The target was a STAS domain-containing protein from Streptomyces.

Target sequence: MSSGRGGGLVCVEDTEPIVLRVGGLVEPADAPRLCAELTALLDGAAPGAPAVVDADALVRPGLAAVEALARLRLTAHRLGHPLTVRNAPPDLRALLALLGLADRLLSPPGAPGGRTAGTSASRPGTT

Starting minibinder sequence: NLSEEEKKEKKREIYRLIYYLFHIKSEEEGESPKELRNALKKIKENINFSEFDEEFEEFIDEMIEKIKSKEELEELMKEVEKALKQ

This is the structural model for those sequences.
Amino acid sequence: MSSGRGGGLVCVEDTEPIVLRVGGLVEPADAPRLCAELTALLDGAAPGAPAVVDADALVRPGLAAVEALARLRLTAHRLGHPLTVRNAPPDLRALLALLGLADRLLSPPGAPGGRTAGTSASRPGTT
Amino acid sequence: NLSEEEKKEKKREIYRLIYYLFHIKSEEEGESPKELRNALKKIKENINFSEFDEEFEEFIDEMIEKIKSKEELEELMKEVEKALKQ
């Protein structure tokens, strides 16, 4: 990004973020699995590629969801990848703000509407 | 109504949240003891202590009280890390 030579040595591509979709009711046991899934996705990604957790489908997020998100961010950070959360439901945003994590984890207001349509199709009976 | 094992696991969940909260805040900006103490107070407000023994609430209060300086913060985080590794 900061190589300022004019030329095609650096492809200025908007590297598509690595997206992990998290939905449903997150329980304490889910955090290790989610981190393993994120790690597997990042293992195949370019170094430093941004990661995004799509939280659109979370249901009644509580402290377990906050822990999972915090753990995911730290996991990505230690692997050298920035991570943010997008499409957080109002309850999650309120809880993150209460804990002082909103500015660190959430996308700014007006974040690009890049939600993946697939998560809304996930129903208990389809898996 | 929680069993002793359920209480223990929920306590570990809270310890993990504190661990990750501290590391997020410190790795990105360097966190003051005051801000972490305020975050711990907010975590405490979200804990339903009626499901735990009184010793757990006393422990959380002790942690909040211990965070008065950078040295006590560092000691607290070492204790949290030790508890999580076991």

All structures and mutational effects described here were computed, and none was measured experimentally.

## Mutant 1: I24W+E28W

The I24W+E28W mutant looked, in prediction, like a worse binder than the starting design. Binder Ile24, in helix 1, had rested against target Ala70 and Leu101, while Glu28, in the following loop, had formed a salt bridge with target Arg73. The mutant could not be placed reliably on the target. Added bulk or lost charge may have been responsible, but the two mutations were not separated.

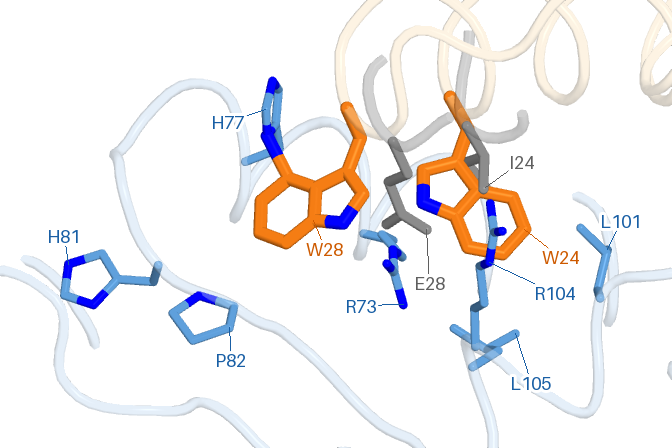
I24W+E28W, with old side chains in gray, new ones in orange and target residues, including Arg73, Leu101 and Arg104, in blue. Dashes in these pictures mark polar contacts in a single prediction; the discussion ignores those that don't recur across predictions.

## Mutant 2: E31D

Bearing E31D, the binder was predicted to bind with about the same strength, and the starting design was retained. Binder loop residue Glu31 had paired with target Arg104. Aspartate offers the same charge on a shorter side chain, but the modelled complex was too uncertain to show whether the salt bridge survived.

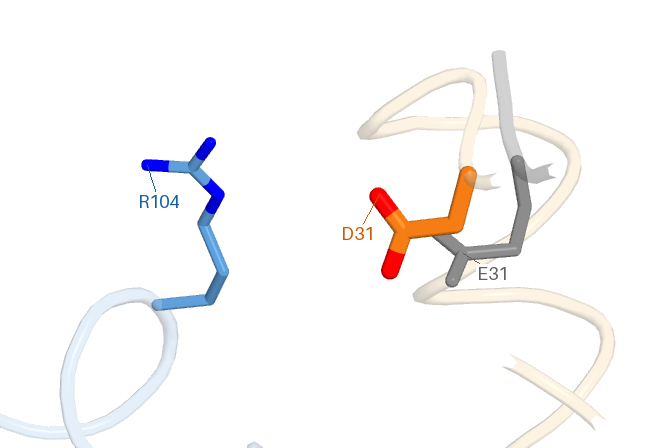
E31D, shown with target Arg104.

## Mutant 3: I24Y+E29A

I24Y+E29A was expected to bind more weakly than the starting design. It put a large, polar-tipped ring where binder Ile24 had met target Ala70 and Leu101, and trimmed loop residue Glu29, which had lain against target Arg104. No dependable binding mode emerged. Together with mutant 1, this suggested limited room at position 24, although neither aromatic was tested alone.

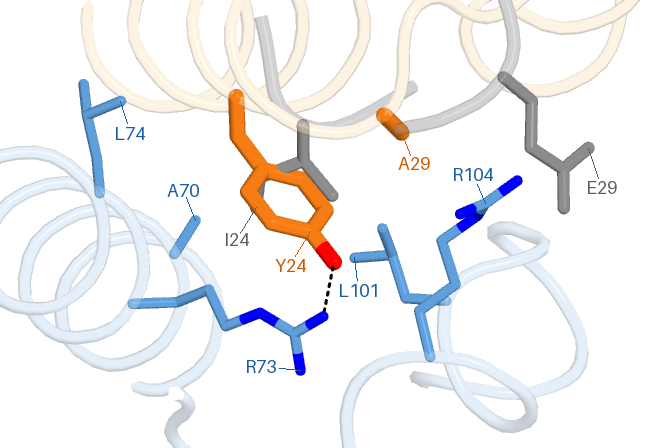
I24Y+E29A, shown with target Ala70, Leu101 and Arg104.

## Mutant 4: E28Y

In the calculations, E28Y was predicted to weaken binding relative to the starting design. A neutral tyrosine cannot reproduce the salt bridge from binder Glu28 to target Arg73. Loss of the charge was therefore a plausible cause, though the new ring's position remained unresolved.

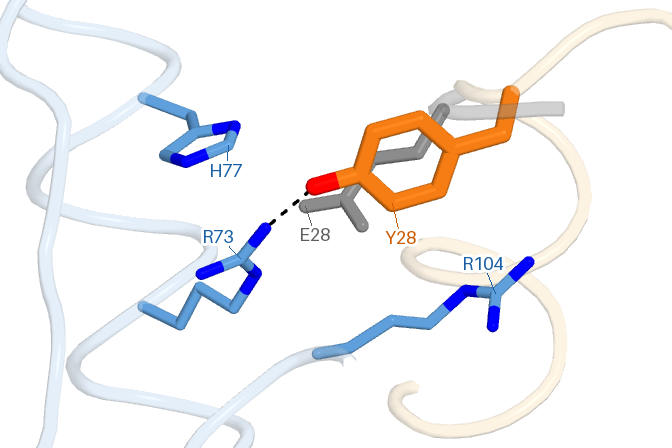
E28Y, shown with target Arg73, His77 and Arg104.

## Mutant 5: R16K

With R16K in place, modelled binding was worse than for the starting design. Arg16, in binder helix 1, had lain along target Glu67 and formed a salt bridge with it. Lysine keeps the charge but lacks the reach and flat guanidinium group of arginine. Those features may have mattered, but no trustworthy structure was available to confirm it.

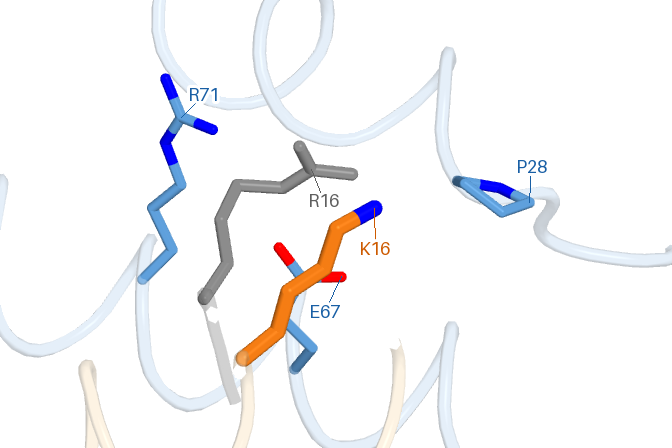
R16K, shown with target Pro28, Glu67 and Arg71.

## Mutant 6: L17W+E27L

L17W+E27L appeared computationally to be a poorer binder than the starting design. In binder helix 1, Leu17 had contacted target Leu63 and Val66, whereas Glu27 had only grazed target Leu74, His77 and Arg78. The mutant's placement was uncertain, leaving open whether the bulky indole or the removal of an acid near basic residues was to blame.

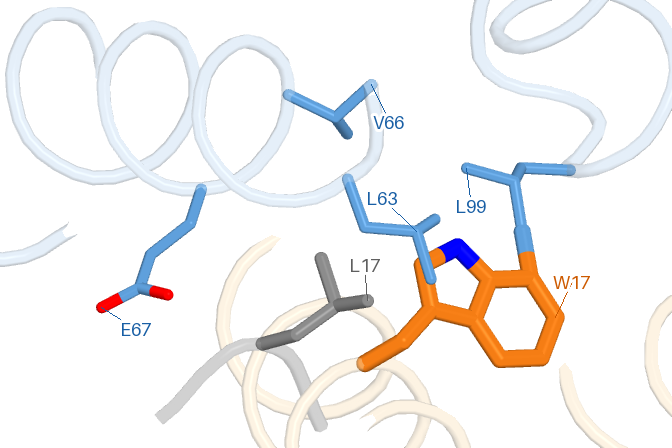
L17W, shown with target Leu63, Val66, Glu67 and Leu99.

## Mutant 7: K25F

Carrying K25F, the binder was predicted to bind far more strongly than the starting design. Lys25, in binder helix 1, had held a positive charge close to target Arg104. Phenylalanine kept contact with that arginine and also reached target Leu101, probably replacing repulsion with nonpolar packing. Elsewhere, binder Glu27 gained a backbone hydrogen bond with target His77, and binder Ala39 met target Leu99. This mutant became the best design so far.

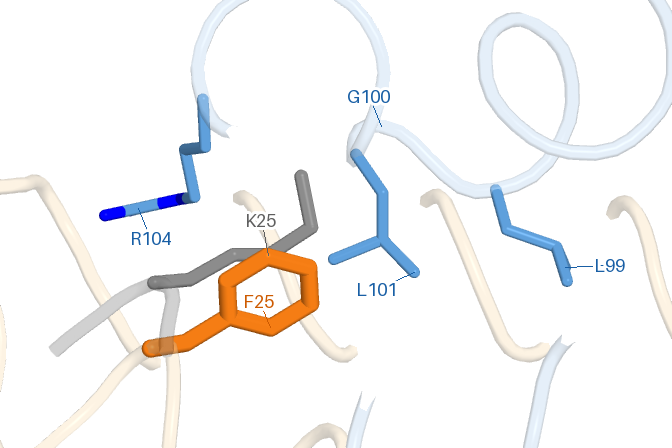
K25F, shown with target Leu99, Gly100, Leu101 and Arg104.

## Mutant 8: R16H+I24Q

R16H+I24Q was expected to show much weaker binding than the K25F design. Binder His16 still touched target Glu67, but without the salt bridge. Binder Gln24 stayed against target Arg73 and Arg104 but lost Ala70 and Leu101, consistent with a polar amide suiting that nonpolar patch poorly. The contacts from binder Phe25 to target Leu101 and binder Ala39 to target Leu99 also disappeared. Either mutation could have driven the decline.

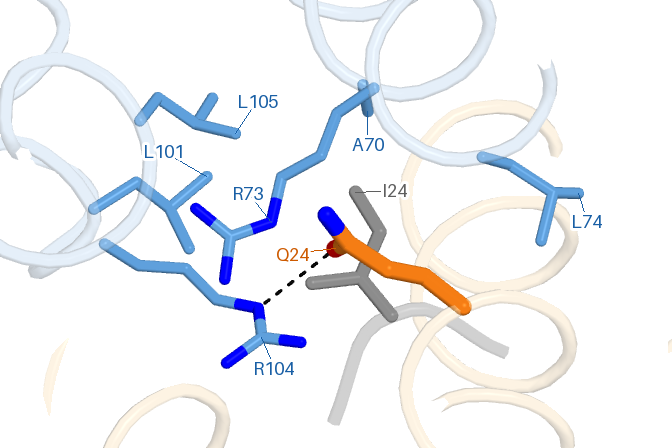
I24Q, shown with target Ala70, Arg73, Leu101 and Arg104.

## Mutant 9: R16F

R16F was predicted to weaken binding greatly relative to the best design so far. Binder Phe16 lay against target Glu67 and Arg71 but could form no salt bridge. The binder shifted, and its Tyr20 lost both contact with target Glu67 and a hydrogen bond to Arg71. Binder Glu13 left target Pro28 and approached Leu63 and the like-charged Glu67. Arg16 thus seemed to help hold helix 1 in register.

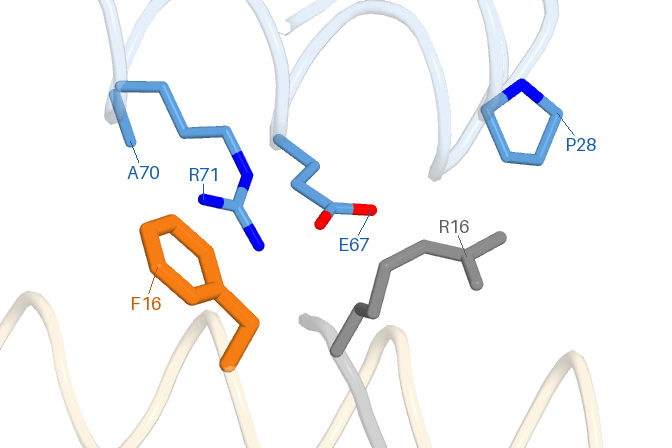
R16F, shown with target Pro28, Glu67, Ala70 and Arg71.

## Mutant 10: I24E

With I24E in place, computed binding was worse than for the K25F design. Binder Glu24 gained a salt bridge to target Arg73 and a backbone hydrogen bond with Arg104, but gave up Ala70 and Leu101. Binder Glu27 also lost its bonds to target His77 and Arg78. The new polar interactions apparently did not repay these losses.

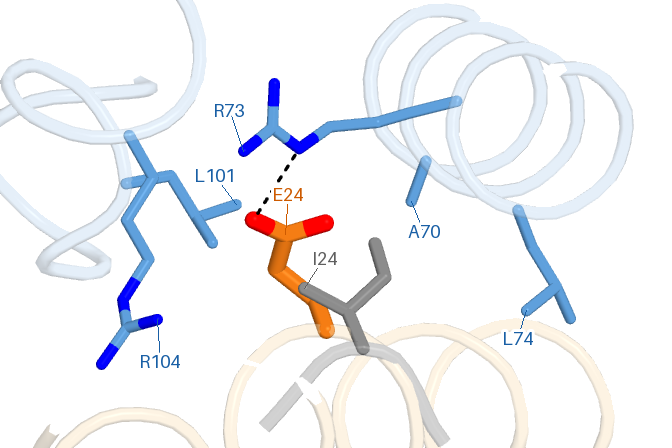
I24E, shown with target Ala70, Arg73, Leu101 and Arg104.

## Mutant 11: F25L+E28P

F25L+E28P was modelled as a far worse binder than the best design so far. Binder Leu25 retained the phenylalanine's partners, target Leu101 and Arg104. Binder Pro28, however, lost the salt bridges to target Arg73 and Arg104 and merely brushed His77, while binder Glu27 switched from target Arg78 to Arg73. The contacts pointed toward the missing acid, but a stiffer loop or the smaller side chain at position 25 could also have contributed.

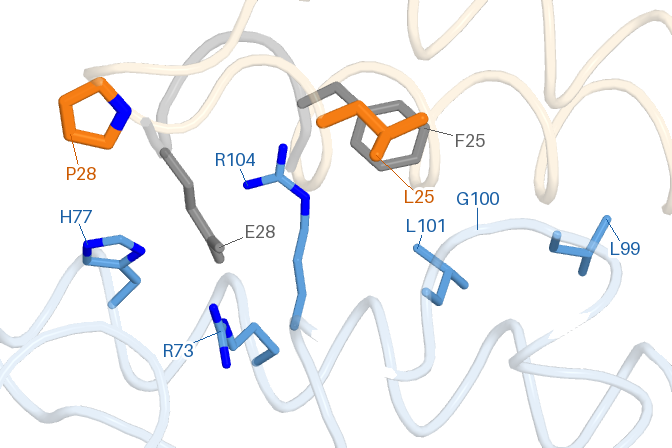
F25L+E28P, shown with target Arg73, His77, Leu101 and Arg104.

## Mutant 12: L21E

Bearing L21E, the binder was predicted to bind much less strongly than the K25F design. Leu21, in binder helix 1, had made a hydrophobic contact with target Leu101. The mutant yielded no reliable complex, but the cost of stripping water from a carboxylate beside a leucine offered a likely explanation.

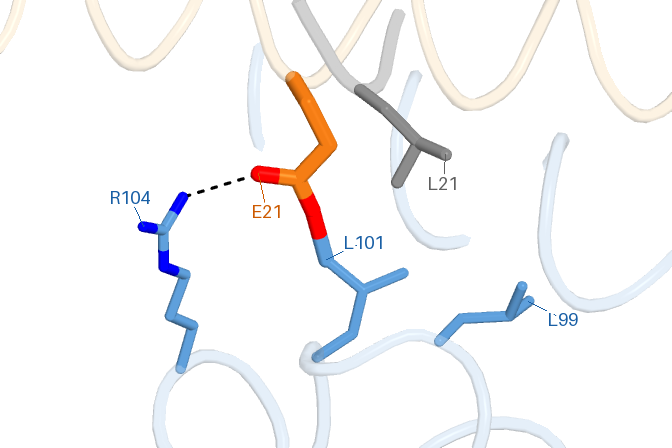
L21E, shown with target Leu99, Leu101 and Arg104.

## Mutant 13: Y20K+L21I

Y20K+L21I was expected to bind far more weakly than the best design so far. Tyr20, in binder helix 1, had spanned target Glu67, Arg71 and Leu74 and hydrogen-bonded to Arg71. Lysine removed the ring and may have repelled that arginine, while isoleucine reshaped the side chain facing target Leu101. The new contacts could not be established, nor the two effects separated.

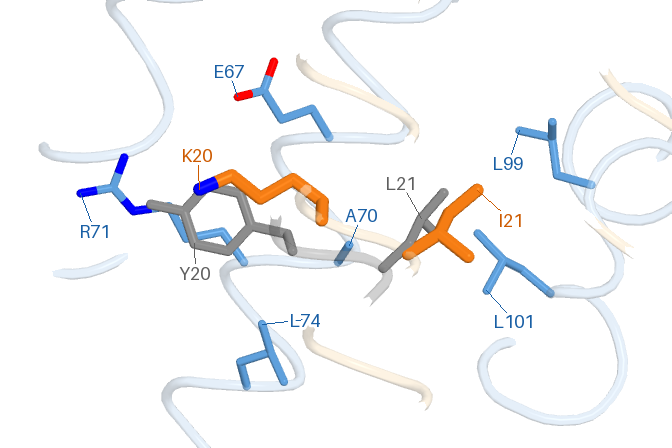
Y20K+L21I, shown with target Glu67, Arg71, Leu74 and Leu101.

## Mutant 14: E28D+I60V

E28D+I60V was predicted to strengthen binding over the K25F design. Binder Asp28 kept the salt bridge to target Arg104 but released Arg73 and His77. Position 60, in binder helix 3, had no consistent target contact before or after.

Along helix 1, binder Leu17 gained contact with target Leu63, Tyr19 hydrogen-bonded to target Arg78, and Tyr20 reached target Ala70, although binder Glu13, Ile24 and Glu27 gave up some interactions. The shorter acid may have let the helix settle differently, but a contribution from I60V was not excluded. Both mutations were carried forward with K25F.

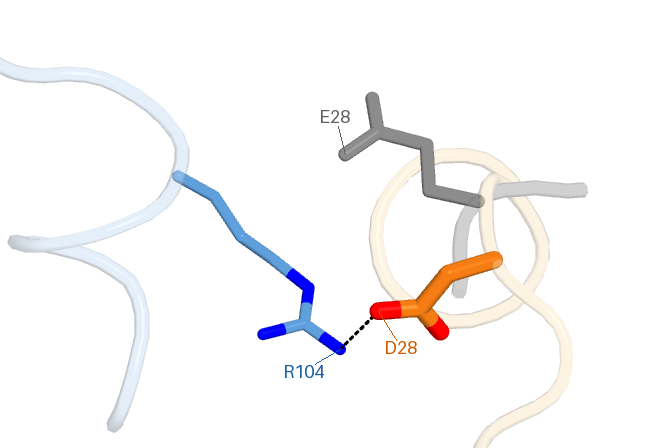
E28D, shown with target Arg104 and the previous binder superimposed on the new pose.

## Mutant 15: F25K+D28E

With F25K+D28E in place, predicted binding was far worse than for mutant 14, now the best design so far. Binder Phe25 had covered target Gly100, Leu101 and Arg104. The restored lysine hydrogen-bonded to the backbone of target Leu99 but again brought positive charge near Arg104. Binder Glu28 lost the bridge to that arginine and only skimmed target Arg73. This double reversion retained Val60, indicating that I60V alone could not sustain the gains.

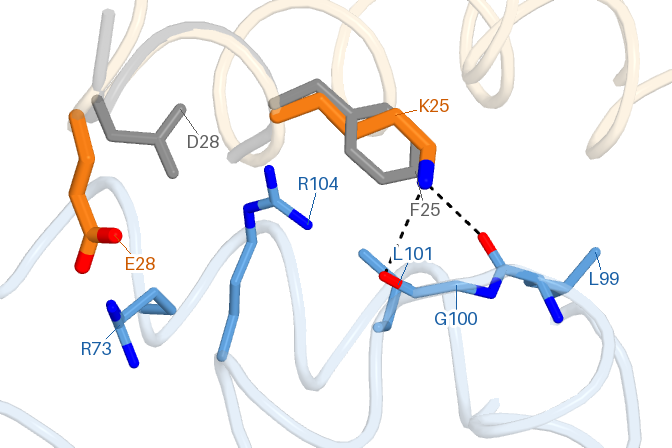
F25K+D28E, shown with target Arg73, Leu99, Leu101 and Arg104.

## Mutant 16: L17V

L17V looked, in prediction, like a much poorer binder than the best design so far. Binder Leu17 had reached target Leu63 and Glu67, whereas valine reached only Leu63. The contacts from binder Tyr19, Tyr20 and Ile24 to target Arg78, Ala70 and Arg104, respectively, were lost as well. The shorter, beta-branched residue probably disturbed the seating of helix 1, and new salt bridges from binder Glu27 and Asp28 did not compensate.

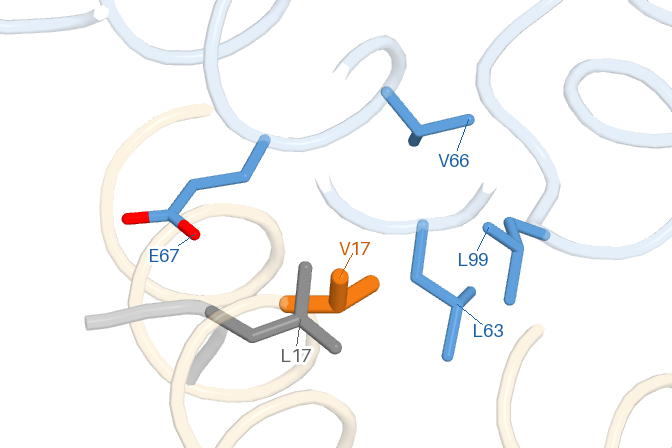
L17V, shown with target Leu63, Val66, Glu67 and Leu99.

## Mutant 17: I24V+A39E

Carrying I24V+A39E, the binder was computed to bind far less strongly than mutant 14. Binder Ile24 had nestled among target Ala70, Leu101, Arg104 and Leu105, of which valine retained only Ala70. In binder helix 2, position 39 exchanged a marginal contact with target Leu99 for a salt bridge to Arg104. The binder moved, breaking the hydrogen bond from its Tyr19 to target Arg78. Reduced packing was a plausible cause, though either mutation might have produced the shift.

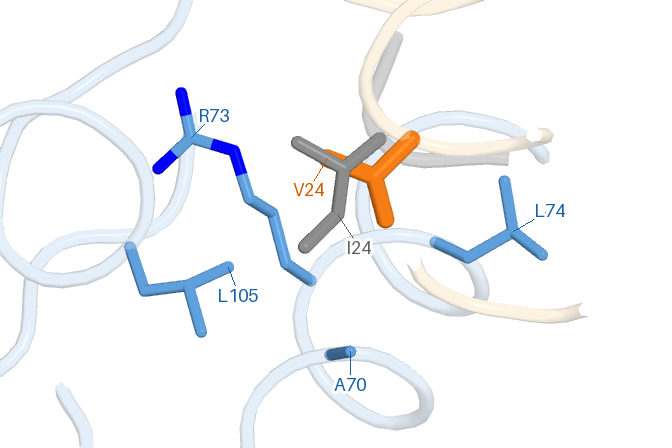
I24V, shown with target Ala70, Arg73, Leu74 and Leu105 and the previous binder superimposed on the new pose.

## Mutant 18: K42N

K42N was expected to show weaker binding than the best design so far. Asn42, in binder helix 2, preserved the lysine's contact with target Leu98 and added a hydrogen bond to its backbone. Binder Ile24 and Ile47 gained contacts with target Arg73 and Leu95, respectively, but binder Leu17 separated from target Leu63 and Glu67. The local contacts did not explain the outcome, although this more distant loss might.

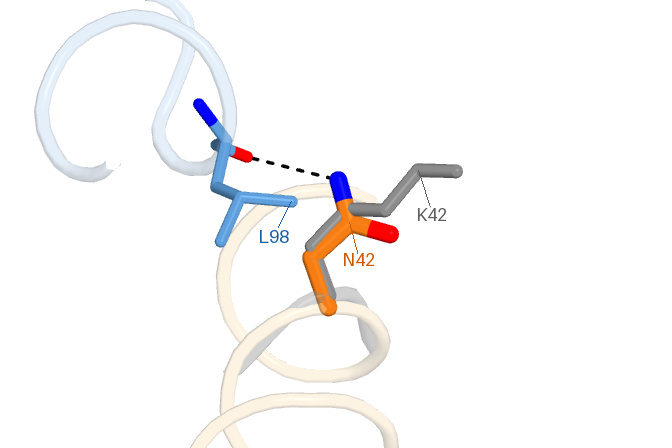
K42N, shown with target Leu98 and the previous binder superimposed on the new pose.

## Final design and target preferences

The best design overall was mutant 14, carrying K25F+E28D+I60V. It was predicted to bind far better than the starting design, and its interface was modelled with confidence.

Final sequence: NLSEEEKKEKKREIYRLIYYLFHIFSEDEGESPKELRNALKKIKENINFSEFDEEFEEFVDEMIEKIKSKEELEELMKEVEKALKQ

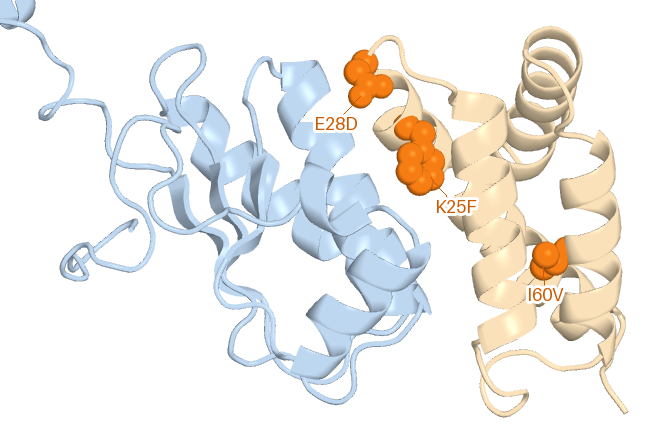
The final complex, with the target in pale blue, the binder in pale orange and side chains that differ from the start as orange spheres.

The predictions favored a nonpolar face on binder helix 1: Leu17 against target Leu63, Leu21 against target Leu101, Ile24 among target Ala70, Leu101 and Leu105, and Phe25 over target Gly100, Leu101 and Arg104. Binder Tyr20 added a broad ring and a hydrogen bond to target Arg71. Binder Lys42, Ile43, Asn46 and Ile47 covered target Leu63, Leu98 and Leu99, though only position 42 was varied, with lysine preferred to asparagine.

Around this core, the models favored complementary charges: arginine at binder position 16 for target Glu67, and an acid at position 28, aspartate in the best design, for target Arg104. Binder Glu27 and Glu35 supplied further salt bridges to target Arg73 and Arg104.

The predictions argued against lysine at binder position 25, acids at 21 or 24, shortening Leu17, and replacing Arg16 even with lysine. Larger or smaller residues at 24 also fared poorly, though only in double mutants. Added salt bridges or hydrogen bonds generally did not improve predicted binding when they came at the expense of the close nonpolar fit of helix 1.